The binder covers a largely hydrophobic surface on an adenylate/guanylate cyclase domain-containing protein from Mesorhizobium sp. Several strands form the floor of this site, with loops and the start of a helix around its edges.

The target sequence is: MDLSLLFADVRGSTSMAERMMPAEFASLMNRFFKSGSDILIGCDALIDKFVGDELIGLFLPAIVADHPAAAVEAGRRLLSATGHGEPGGPWLPIGIGVHSGTAYVGSVGDGLVADFTAMGDAVNVAARLASQAGPGELLVTEAAWTRGGPRHLPNSERTLELRGRASPIEVRALRIDGISPGS

The starting design, a 72-residue helical minibinder, is: SKIEKEAEKLLKRLEKIKKKAEKNEDIHEEFVKFSDDLIDKYPKYSKDIRDQFIKIFNELFKVIFAKIRANQ

Structure prediction before any mutation:
């Protein structure tokens, strides 16, 4: 099944938790999850939270026909909403991974244990892109980029090696800070 | 009313797919066919009907993501 995935991870959350009062850190994380959820809903994503500080958007073709573009746009909006590109810097540094591809939806059981591997590879690709993205960086696989990437915006090509994959994966990196040339 | 009856049938179908996923049954082919049947209809539904689909979709994919995490 064709679909797109977005993962957003908070950078340096352990260091922030050590420096901030517990209530202040919790308030910051709640602000991120609420604002991020509102953005993802506005881009027609299904939403999930992984354990920890990850936010996930799932973009199904039945819900949003141009799902690669919606996922990339959601990533750009998340960077903007967390303050990337503002003069004082972001109020929350995040990294984002976006992938589009064919995923198996459901379990591939052999009858002994329900080994539910639905979307496993696509999920792993998107999650690992997010973990490799620097603060303020949106990494988009070439598969998603060719279908929904904003070609007019500054970007750079990279080839990434992801643990557990035989072949490297090609991505485009976007940043929101400093992407507008002076007018 | 015809649109509402159509949506009701599709909502029940999605609910059955979710229940199969909760029982660790293979839903891939059934979900793909369901998605193909929904894709041209979903944009024509009211916000209230679309919200009902989104609720069940979220419940389904929470089950799927939980299984993926358990295998990591």
């Amino acid at each position: 099944m064709d679909l797109s995935l977005l993962f957003a991870d908070v950078r340096g959350s352990t260091s922030m938790a050590e420096r901030m009062m517990p209530a202040e850190f919790a308030s910051l994380m709640n602000r991120f999850f609420k604002s991020g959820s509102d953005i993802l809903i506005g881009c027609d994503a299904l939403i999930d939270k992984f354990v920890g500080d990850e936010l996930i958007g799932l973009f199904l073709p039945a819900i949003v026909a141009d799902h690669p573009a919606a996922a990339v746009e959601a990533g750009r909006r998340l960077l903007s909403a967390t303050g990337h590109g503002e003069p004082g810097g972001p109020w929350l540094p995040i990294g984002i991974g976006v992938h589009s591809g064919t995923a198996y939806v459901g379990s591939v059981g052999d009858g002994l244990v329900a080994d539910f591997t639905a979307m496993g590879d696509a999920v792993n690709v998107a999650a690992r892109l997010a973990s490799q993205a620097g603060p303020g960086e949106l990494l988009v696989t070439e598969a998603a980029w060719t279908r929904g990437g904003p070609r007019h915006l500054p970007n750079s090509e990279r080839t990434l090696e992801l643990r557990g994959r035989a072949s490297p994966i090609e991505v485009r990196a976007l940043r929101i800070d400093g992407i507008s040339p002076g007018s | 009313s015809k649109i509402e009856k159509e949506a009701e049938k599709l909502l029940k179908r999605l609910e059955k797919i979710k229940k199969k996923a909760e029982k660790n049954e293979d839903i891939h082919e059934e979900f793909v066919k369901f998605s193909d049947d929904l894709i041209d209809k979903y944009p024509k539904y009211s916000k209230d009907i679309r919200d009902q689909f989104i609720k069940i979709f979220n419940e389904l994919f929470k089950v799927i993501f939980a299984k993926i995490r358990a295998n990591q």

All structures and binding effects described here are computed, and only experiments could confirm them.

The binder's third helix lays Phe57, Phe61, Phe65 and Ile68 along a stretch of the target that includes Leu46, Leu58, Leu60, Met119 and Val123. Its second helix and the preceding loop reach the target's Met1, Tyr104 and Val105 at one end and Ala62 and Ile63 at the other. Every edit is to the binder, and each variant is compared with the reference, the best design so far, which is initially the starting design.

The first variant changes phenylalanine 61 to tryptophan, isoleucine 64 to phenylalanine and arginine 69 to tryptophan, and the modelled interaction gets much weaker. All three lie on the third helix. Trp61 keeps the target's Leu46, Leu58 and Met119 but loses Leu60 and Val105. Phe64 now rests on Val105, and Trp69 adds Val123 to its contact with Phe50. The larger rings may fit poorly, though no single edit can be blamed.

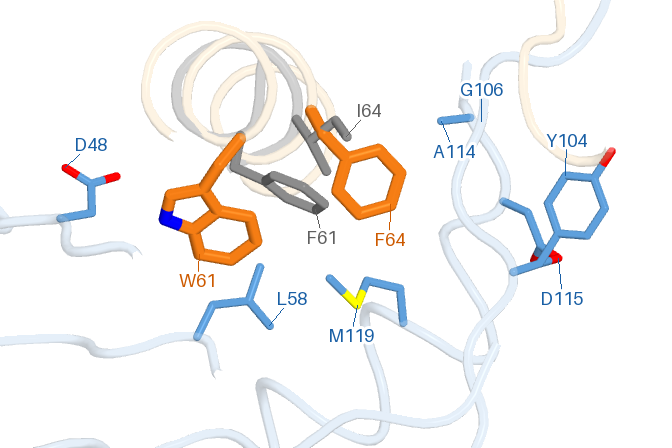
Phenylalanine 61 to tryptophan and isoleucine 64 to phenylalanine near the target's Leu58, Tyr104 and Met119, with old side chains gray, new ones orange and target residues blue. The close-ups each come from a single predicted structure, whose polar contacts are dashed; only those that persist from model to model count as bonds in the text.

Isoleucine 39 to tryptophan, phenylalanine 61 to isoleucine and arginine 69 to glutamate together leave the modelled interaction far weaker. The binder cannot be placed with confidence, so its new contacts are unknown. In the reference, these positions touch the target's Pro61 and Ala62, its leucine cluster and its Phe50, respectively. Losing the ring at 61 is one plausible cause, and placing an acid near the target's Asp48 is another.

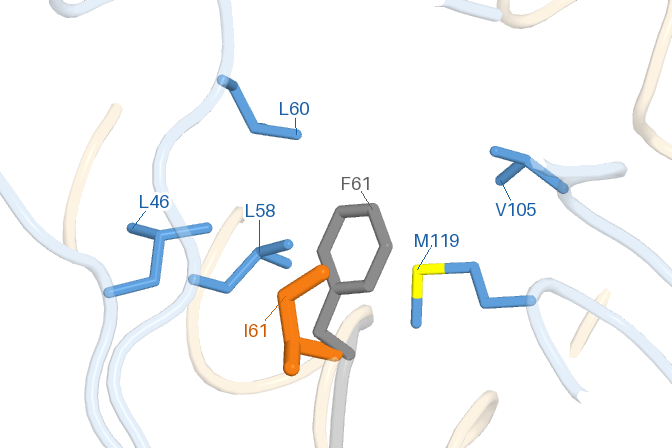
Phenylalanine 61 to isoleucine, overlaid on the reference pose beside the target's Leu46, Leu58, Leu60, Val105 and Met119.

With phenylalanine 61 to tyrosine, asparagine 71 to aspartate and glutamine 72 to leucine, the modelled interaction again weakens greatly. No reliable binding arrangement emerges. Tyrosine would bring a hydroxyl into nonpolar surroundings, and leucine cannot make the hydrogen bond from the binder's terminal Gln72 to the target's Asn124. Asn71 only grazes the target's Phe116 in the reference. These effects cannot be separated.

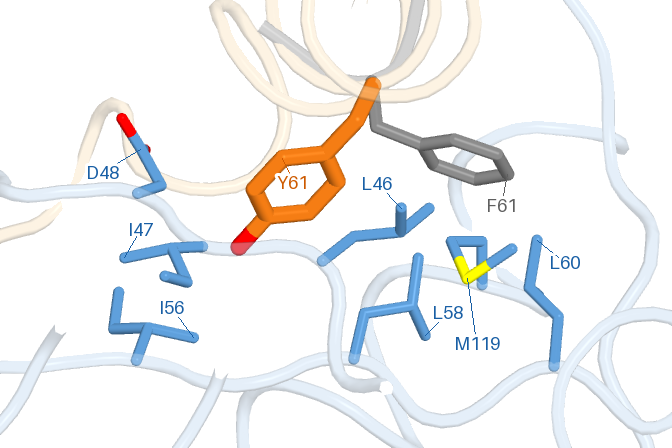
Phenylalanine 61 to tyrosine, with the target's Leu46, Ile56, Leu58, Leu60 and Met119.

Isoleucine 64 to threonine, made alone, produces a much weaker modelled interaction. Ile64 only brushes the target's Val105, Phe116 and Met119. Threonine retains just the light touch on Met119, and the binder's Ile27 loses Val105. Such modest changes hardly explain the size of the drop, but a smaller, polar side chain may leave this hydrophobic edge poorly sealed.

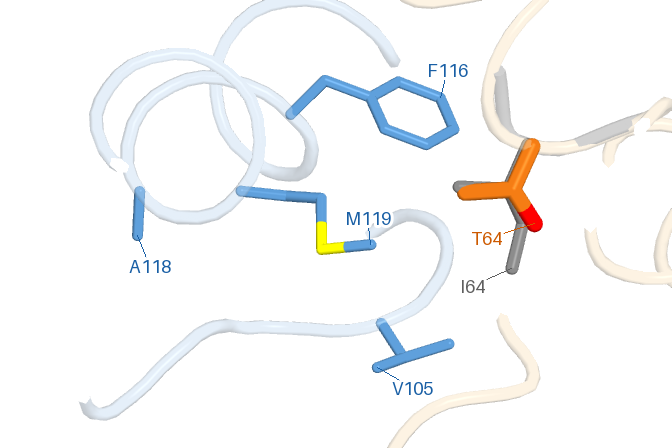
Isoleucine 64 to threonine beside the target's Val105, Phe116 and Met119.

The next variant combines aspartate 26 to serine, valine 32 to tyrosine and lysine 62 to arginine, and the modelled interaction gets weaker. Loop position 26 trades its hydrogen bond to the target's Tyr104 for one to Asp115. Nearby, the binder's Ile27 leaves the target's Val105 and Gly106, and its His28 loses a hydrogen bond to the Val105 backbone, suggesting a loosened loop. Tyr32 finds no lasting partner, while Arg62 remains barely in reach of the target's Asp48.

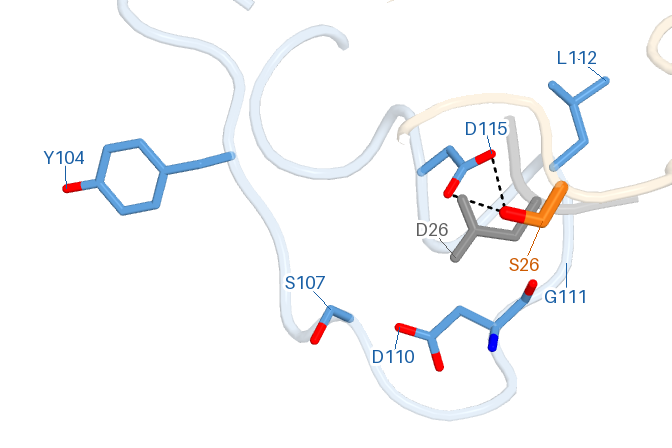
Aspartate 26 to serine, with the target's Tyr104, Ser107 and Asp115.

Changing isoleucine 39 to leucine leaves the modelled interaction essentially unchanged. This second-helix position keeps the target's Pro61 but gives up Ala62, and the binder's Ile68 slips off Val123. The exact shape of the side chain seems to matter little against this loop.

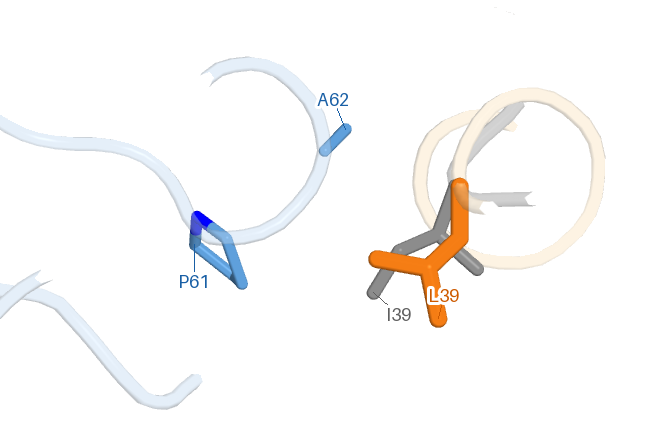
Isoleucine 39 to leucine next to the target's Pro61 and Ala62.

When phenylalanine 57 to isoleucine is the only edit, the modelled interaction becomes weaker. The ring spans the target's Leu46, Leu60 and Ile63, whereas isoleucine reaches only Leu46. The binder's Ile54, a turn earlier on the third helix, also loses Ile63. A side chain that branches right beside the backbone probably lacks the reach to cover this patch.

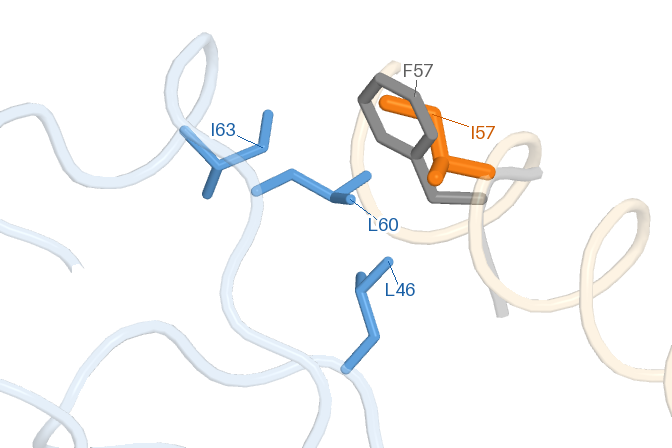
Phenylalanine 57 to isoleucine facing the target's Leu46, Leu60 and Ile63.

Asparagine 24 to lysine, isoleucine 39 to lysine and isoleucine 68 to glutamine make no appreciable difference to the modelled interaction. Loop position 24 skims the target's Ser107 either way, and Lys39 still leans on Ala62. Gln68 gives up isoleucine's packing against the target's Met119, Gly120 and Val123 for glancing contact with Thr117 and Val123, and the binder's Phe65 loses Leu5. These positions appear tolerant, although opposing effects could be cancelling.

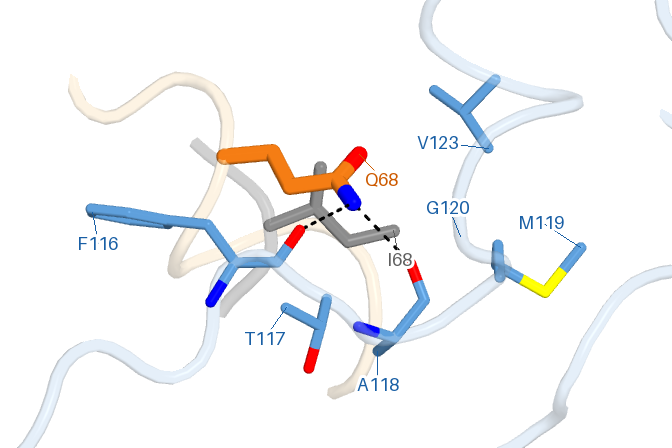
Isoleucine 68 to glutamine near the target's Thr117, Met119, Gly120 and Val123.

A weaker modelled interaction follows from tyrosine 42 to arginine, isoleucine 64 to threonine and lysine 67 to leucine. Position 42, at the end of the second helix, exchanges packing on the target's Ile63 for contact with Ala62, including a hydrogen bond to its backbone. Thr64 meets the target's Met119 and Leu67 keeps Phe116, but the binder's Ile54 loses Leu46 and its Phe65 loses Leu5. Since Thr64 is costly alone, the other edits need not be harmful.

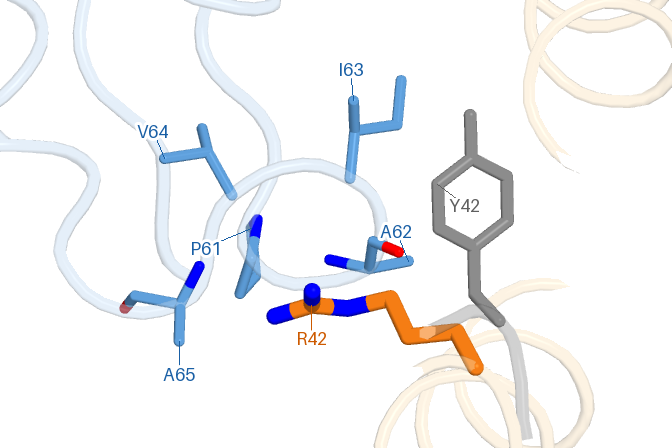
Tyrosine 42 to arginine beside the target's Pro61, Ala62 and Ile63.

With isoleucine 3 to leucine, phenylalanine 57 to leucine and lysine 62 to serine, the modelled interaction gets stronger, and this variant becomes the reference. Leu57 lets go of the target's Leu60 but holds both Leu46 and Ile63, which isoleucine does not manage. Position 3, on the first helix, stays clear of the target, and position 62 still only grazes its Asp48. The contacts reveal no obvious gain, so the credit belongs to the set.

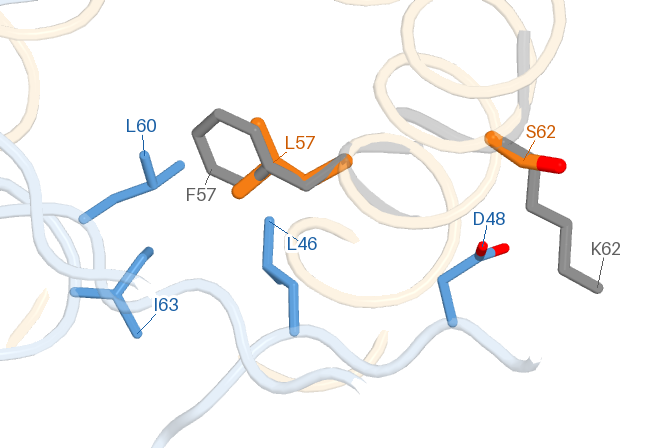
Phenylalanine 57 to leucine and lysine 62 to serine, with the target's Leu46, Asp48, Leu60 and Ile63.

Isoleucine 39 to threonine and lysine 41 to leucine strengthen the modelled interaction, and both are carried forward. Thr39 only brushes the target's Ala62, where isoleucine lies against both Pro61 and Ala62. Position 41 has no consistent target contact before or after. The interface therefore does not explain the result, which might reflect a change within the binder's second helix.

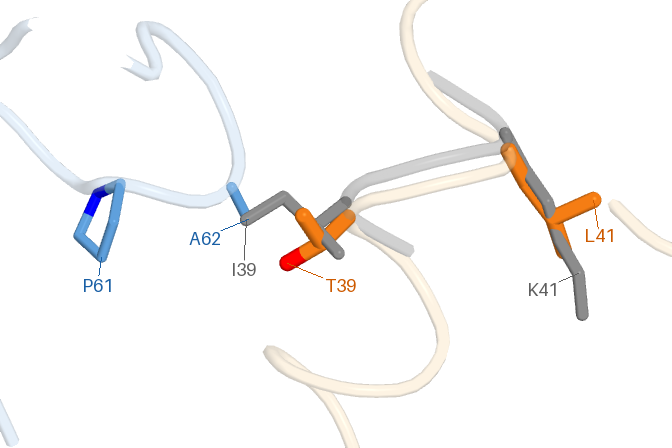
Isoleucine 39 to threonine and lysine 41 to leucine, with the target's Pro61 and Ala62.

After tyrosine 42 to valine and phenylalanine 65 to lysine, the modelled interaction is far weaker. The prediction offers no trustworthy placement for the binder. In the reference, Phe65 sits among the target's Leu5, Asp48, Leu58, Met119 and Val123. Burying a charge in that mostly nonpolar hollow is the likelier problem, even with an aspartate nearby, but shortening Tyr42 may also uncover the target's Ile63.

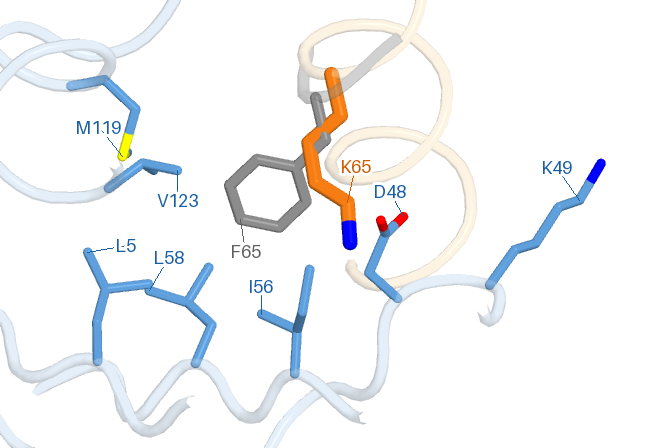
Phenylalanine 65 to lysine, overlaid on the reference pose among the target's Leu5, Asp48, Leu58, Met119 and Val123.

The single edit of leucine 57 to isoleucine makes the modelled interaction much weaker. Once again Ile57 touches the target's Leu46 and misses Ile63. The binder's Phe61 also loses Leu46, while its Lys67 picks up Ser107. Because the two side chains are isomers, the result points to shape: leucine branches farther from the backbone and also tends to suit helices better.

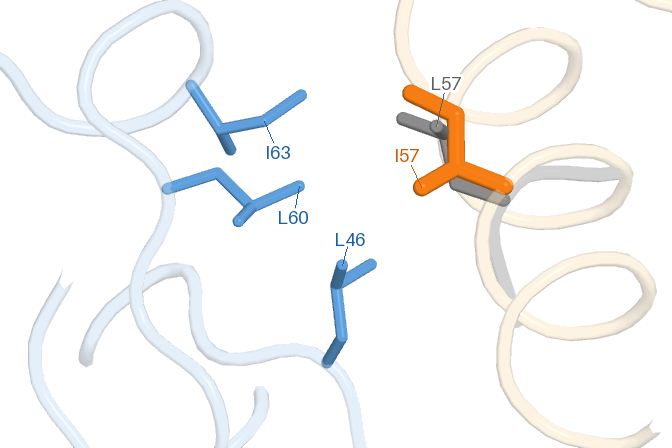
Leucine 57 to isoleucine against the target's Leu46, Leu60 and Ile63.

Pairing leucine 57 to proline with glutamine 72 to asparagine sharply weakens the modelled interaction. The binder has no well-defined position on the target. Proline lacks the backbone hydrogen that a mid-helix residue needs, so it probably distorts the third helix as well as removing leucine's contacts with the target's Leu46 and Ile63. Gln72 has no stable partner in this reference, making it the less likely cause.

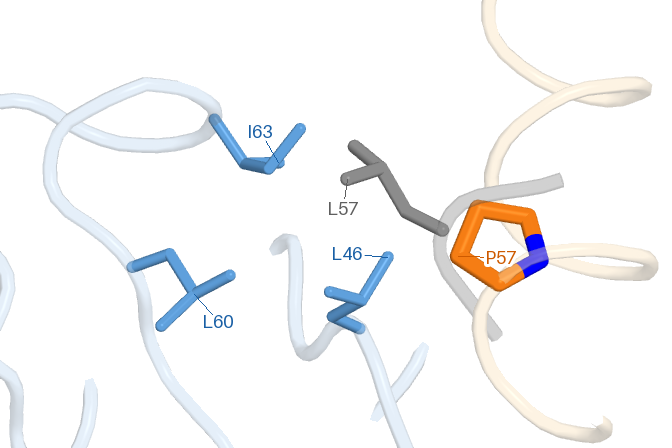
Leucine 57 to proline, with the target's Leu46, Leu60 and Ile63.

Aspartate 26 to asparagine, phenylalanine 31 to leucine and arginine 69 to tryptophan give a weaker modelled interaction. Asn26 keeps the hydrogen bond to the target's Tyr104 and adds one to the Ser107 backbone, while Leu31 retains Met1 and Val105. Trp69 spreads over the target's Phe7, Phe50 and Val123 but forfeits the salt bridge that Arg69 makes with Asp48 in this reference. The binder's Phe61 also shifts from Val105 to Met1, with Ile64 taking up Val105. The lost charge pair is a possible cause, though it is not isolated.

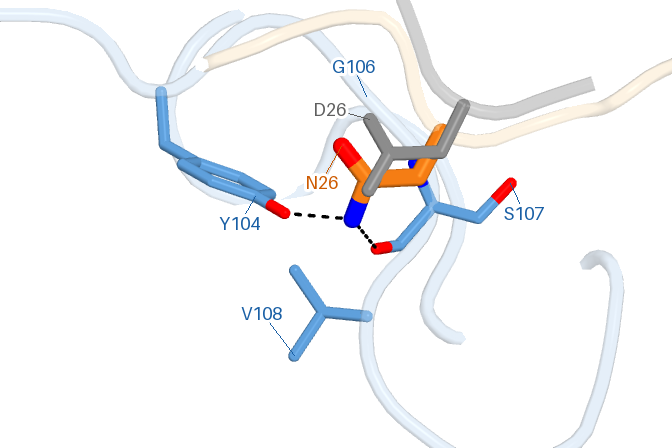
Aspartate 26 to asparagine beside the target's Tyr104, Gly106 and Ser107.

Lysine 67 to glutamine, on its own, yields a stronger modelled interaction and becomes the new reference. By this stage, Lys67 has no dependable target contact. Glutamine lies against the target's Ser107 and hydrogen-bonds to it, while the binder's Ile68 also gains Ser107 and its Thr39 settles onto Ala62. A shorter, neutral amide seems well matched to this polar loop residue.

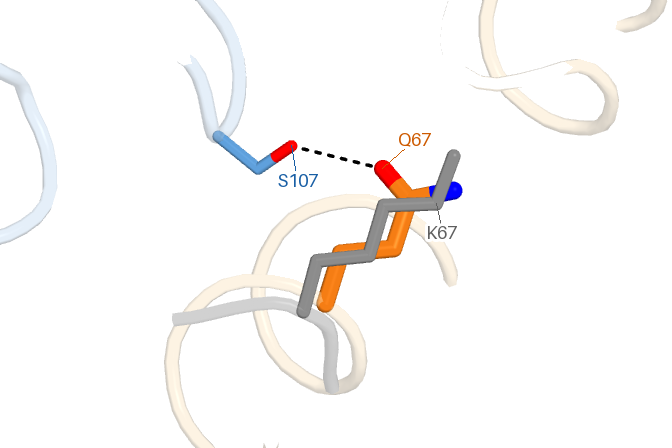
Lysine 67 to glutamine next to the target's Ser107.

Under leucine 38 to isoleucine, serine 62 to tyrosine and glutamine 72 to tyrosine, the modelled interaction gets much weaker. Ile38 barely reaches the target's Ala62, which leucine contacts firmly, and Tyr62 merely grazes Asp48. Tyr72 skims the target's Gly120 in place of the hydrogen bond that Gln72 makes to Asn124 in this reference. The binder's Arg69 gains a hydrogen bond to the target's Lys49 backbone, but its Thr39 loses Ala62 and its Phe65 loses Met119. Several small losses may be adding up.

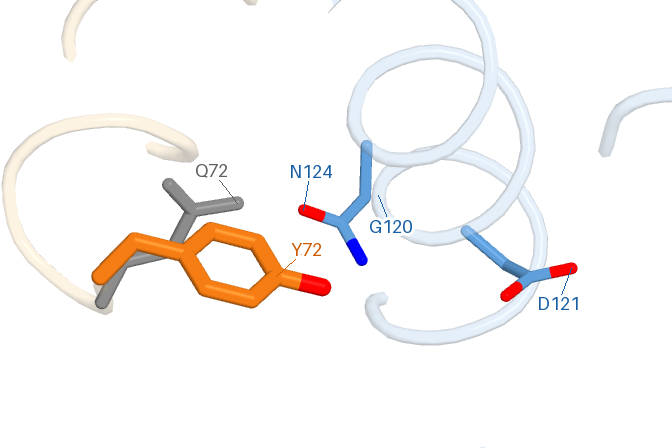
Glutamine 72 to tyrosine near the target's Gly120, Asp121 and Asn124.

The best design overall is the variant that introduces Gln67, which also carries Leu3, Thr39, Leu41, Leu57 and Ser62. Its modelled interaction is much stronger than that of the starting design, and its interface is predicted with confidence.

Its sequence is: SKLEKEAEKLLKRLEKIKKKAEKNEDIHEEFVKFSDDLTDLYPKYSKDIRDQFIKILNELFSVIFAQIRANQ

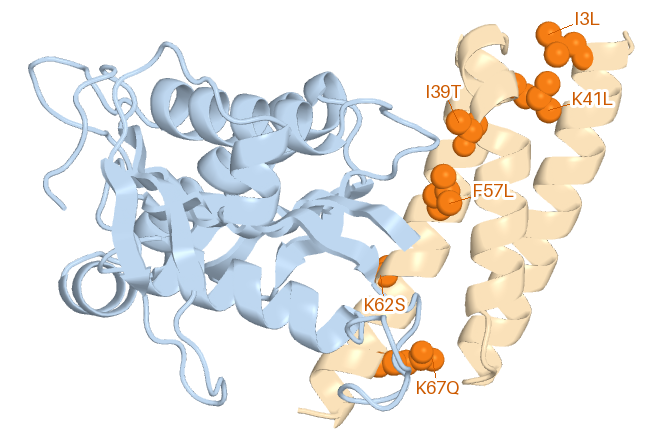
The final complex, with the target pale blue, the binder pale orange and side chains that differ from the start shown as orange spheres.

The predictions favor a closely fitted hydrophobic stripe along the binder's third helix. Phe61 covers the target's Leu46, Leu58, Leu60, Val105 and Met119, and Phe65 lies against Ile56, Leu58, Met119 and Val123. Every variant replacing either ring fares much worse, though always with other edits present. Single edits favor leucine or phenylalanine over isoleucine at binder position 57, apparently to reach the target's Ile63, and isoleucine over threonine at 64.

Around that stripe, the predictions favor polar partners matched to the target. Gln67 with the target's Ser107 has the most direct support. The best design also pairs Arg69 with the target's Asp48, Asp26 with Tyr104, Gln72 with Asn124, and His28 and Asn58 with the backbones of Val105 and Ile47, respectively. Its Phe31, Leu38 and Tyr42 cover the target's Met1, Ala62 and Ile63, while position 39 accepts varied side chains. The models argue for avoiding charge or a different shape in place of the central phenylalanines, proline within the third helix, and bulky aromatics that displace polar contacts at the rim.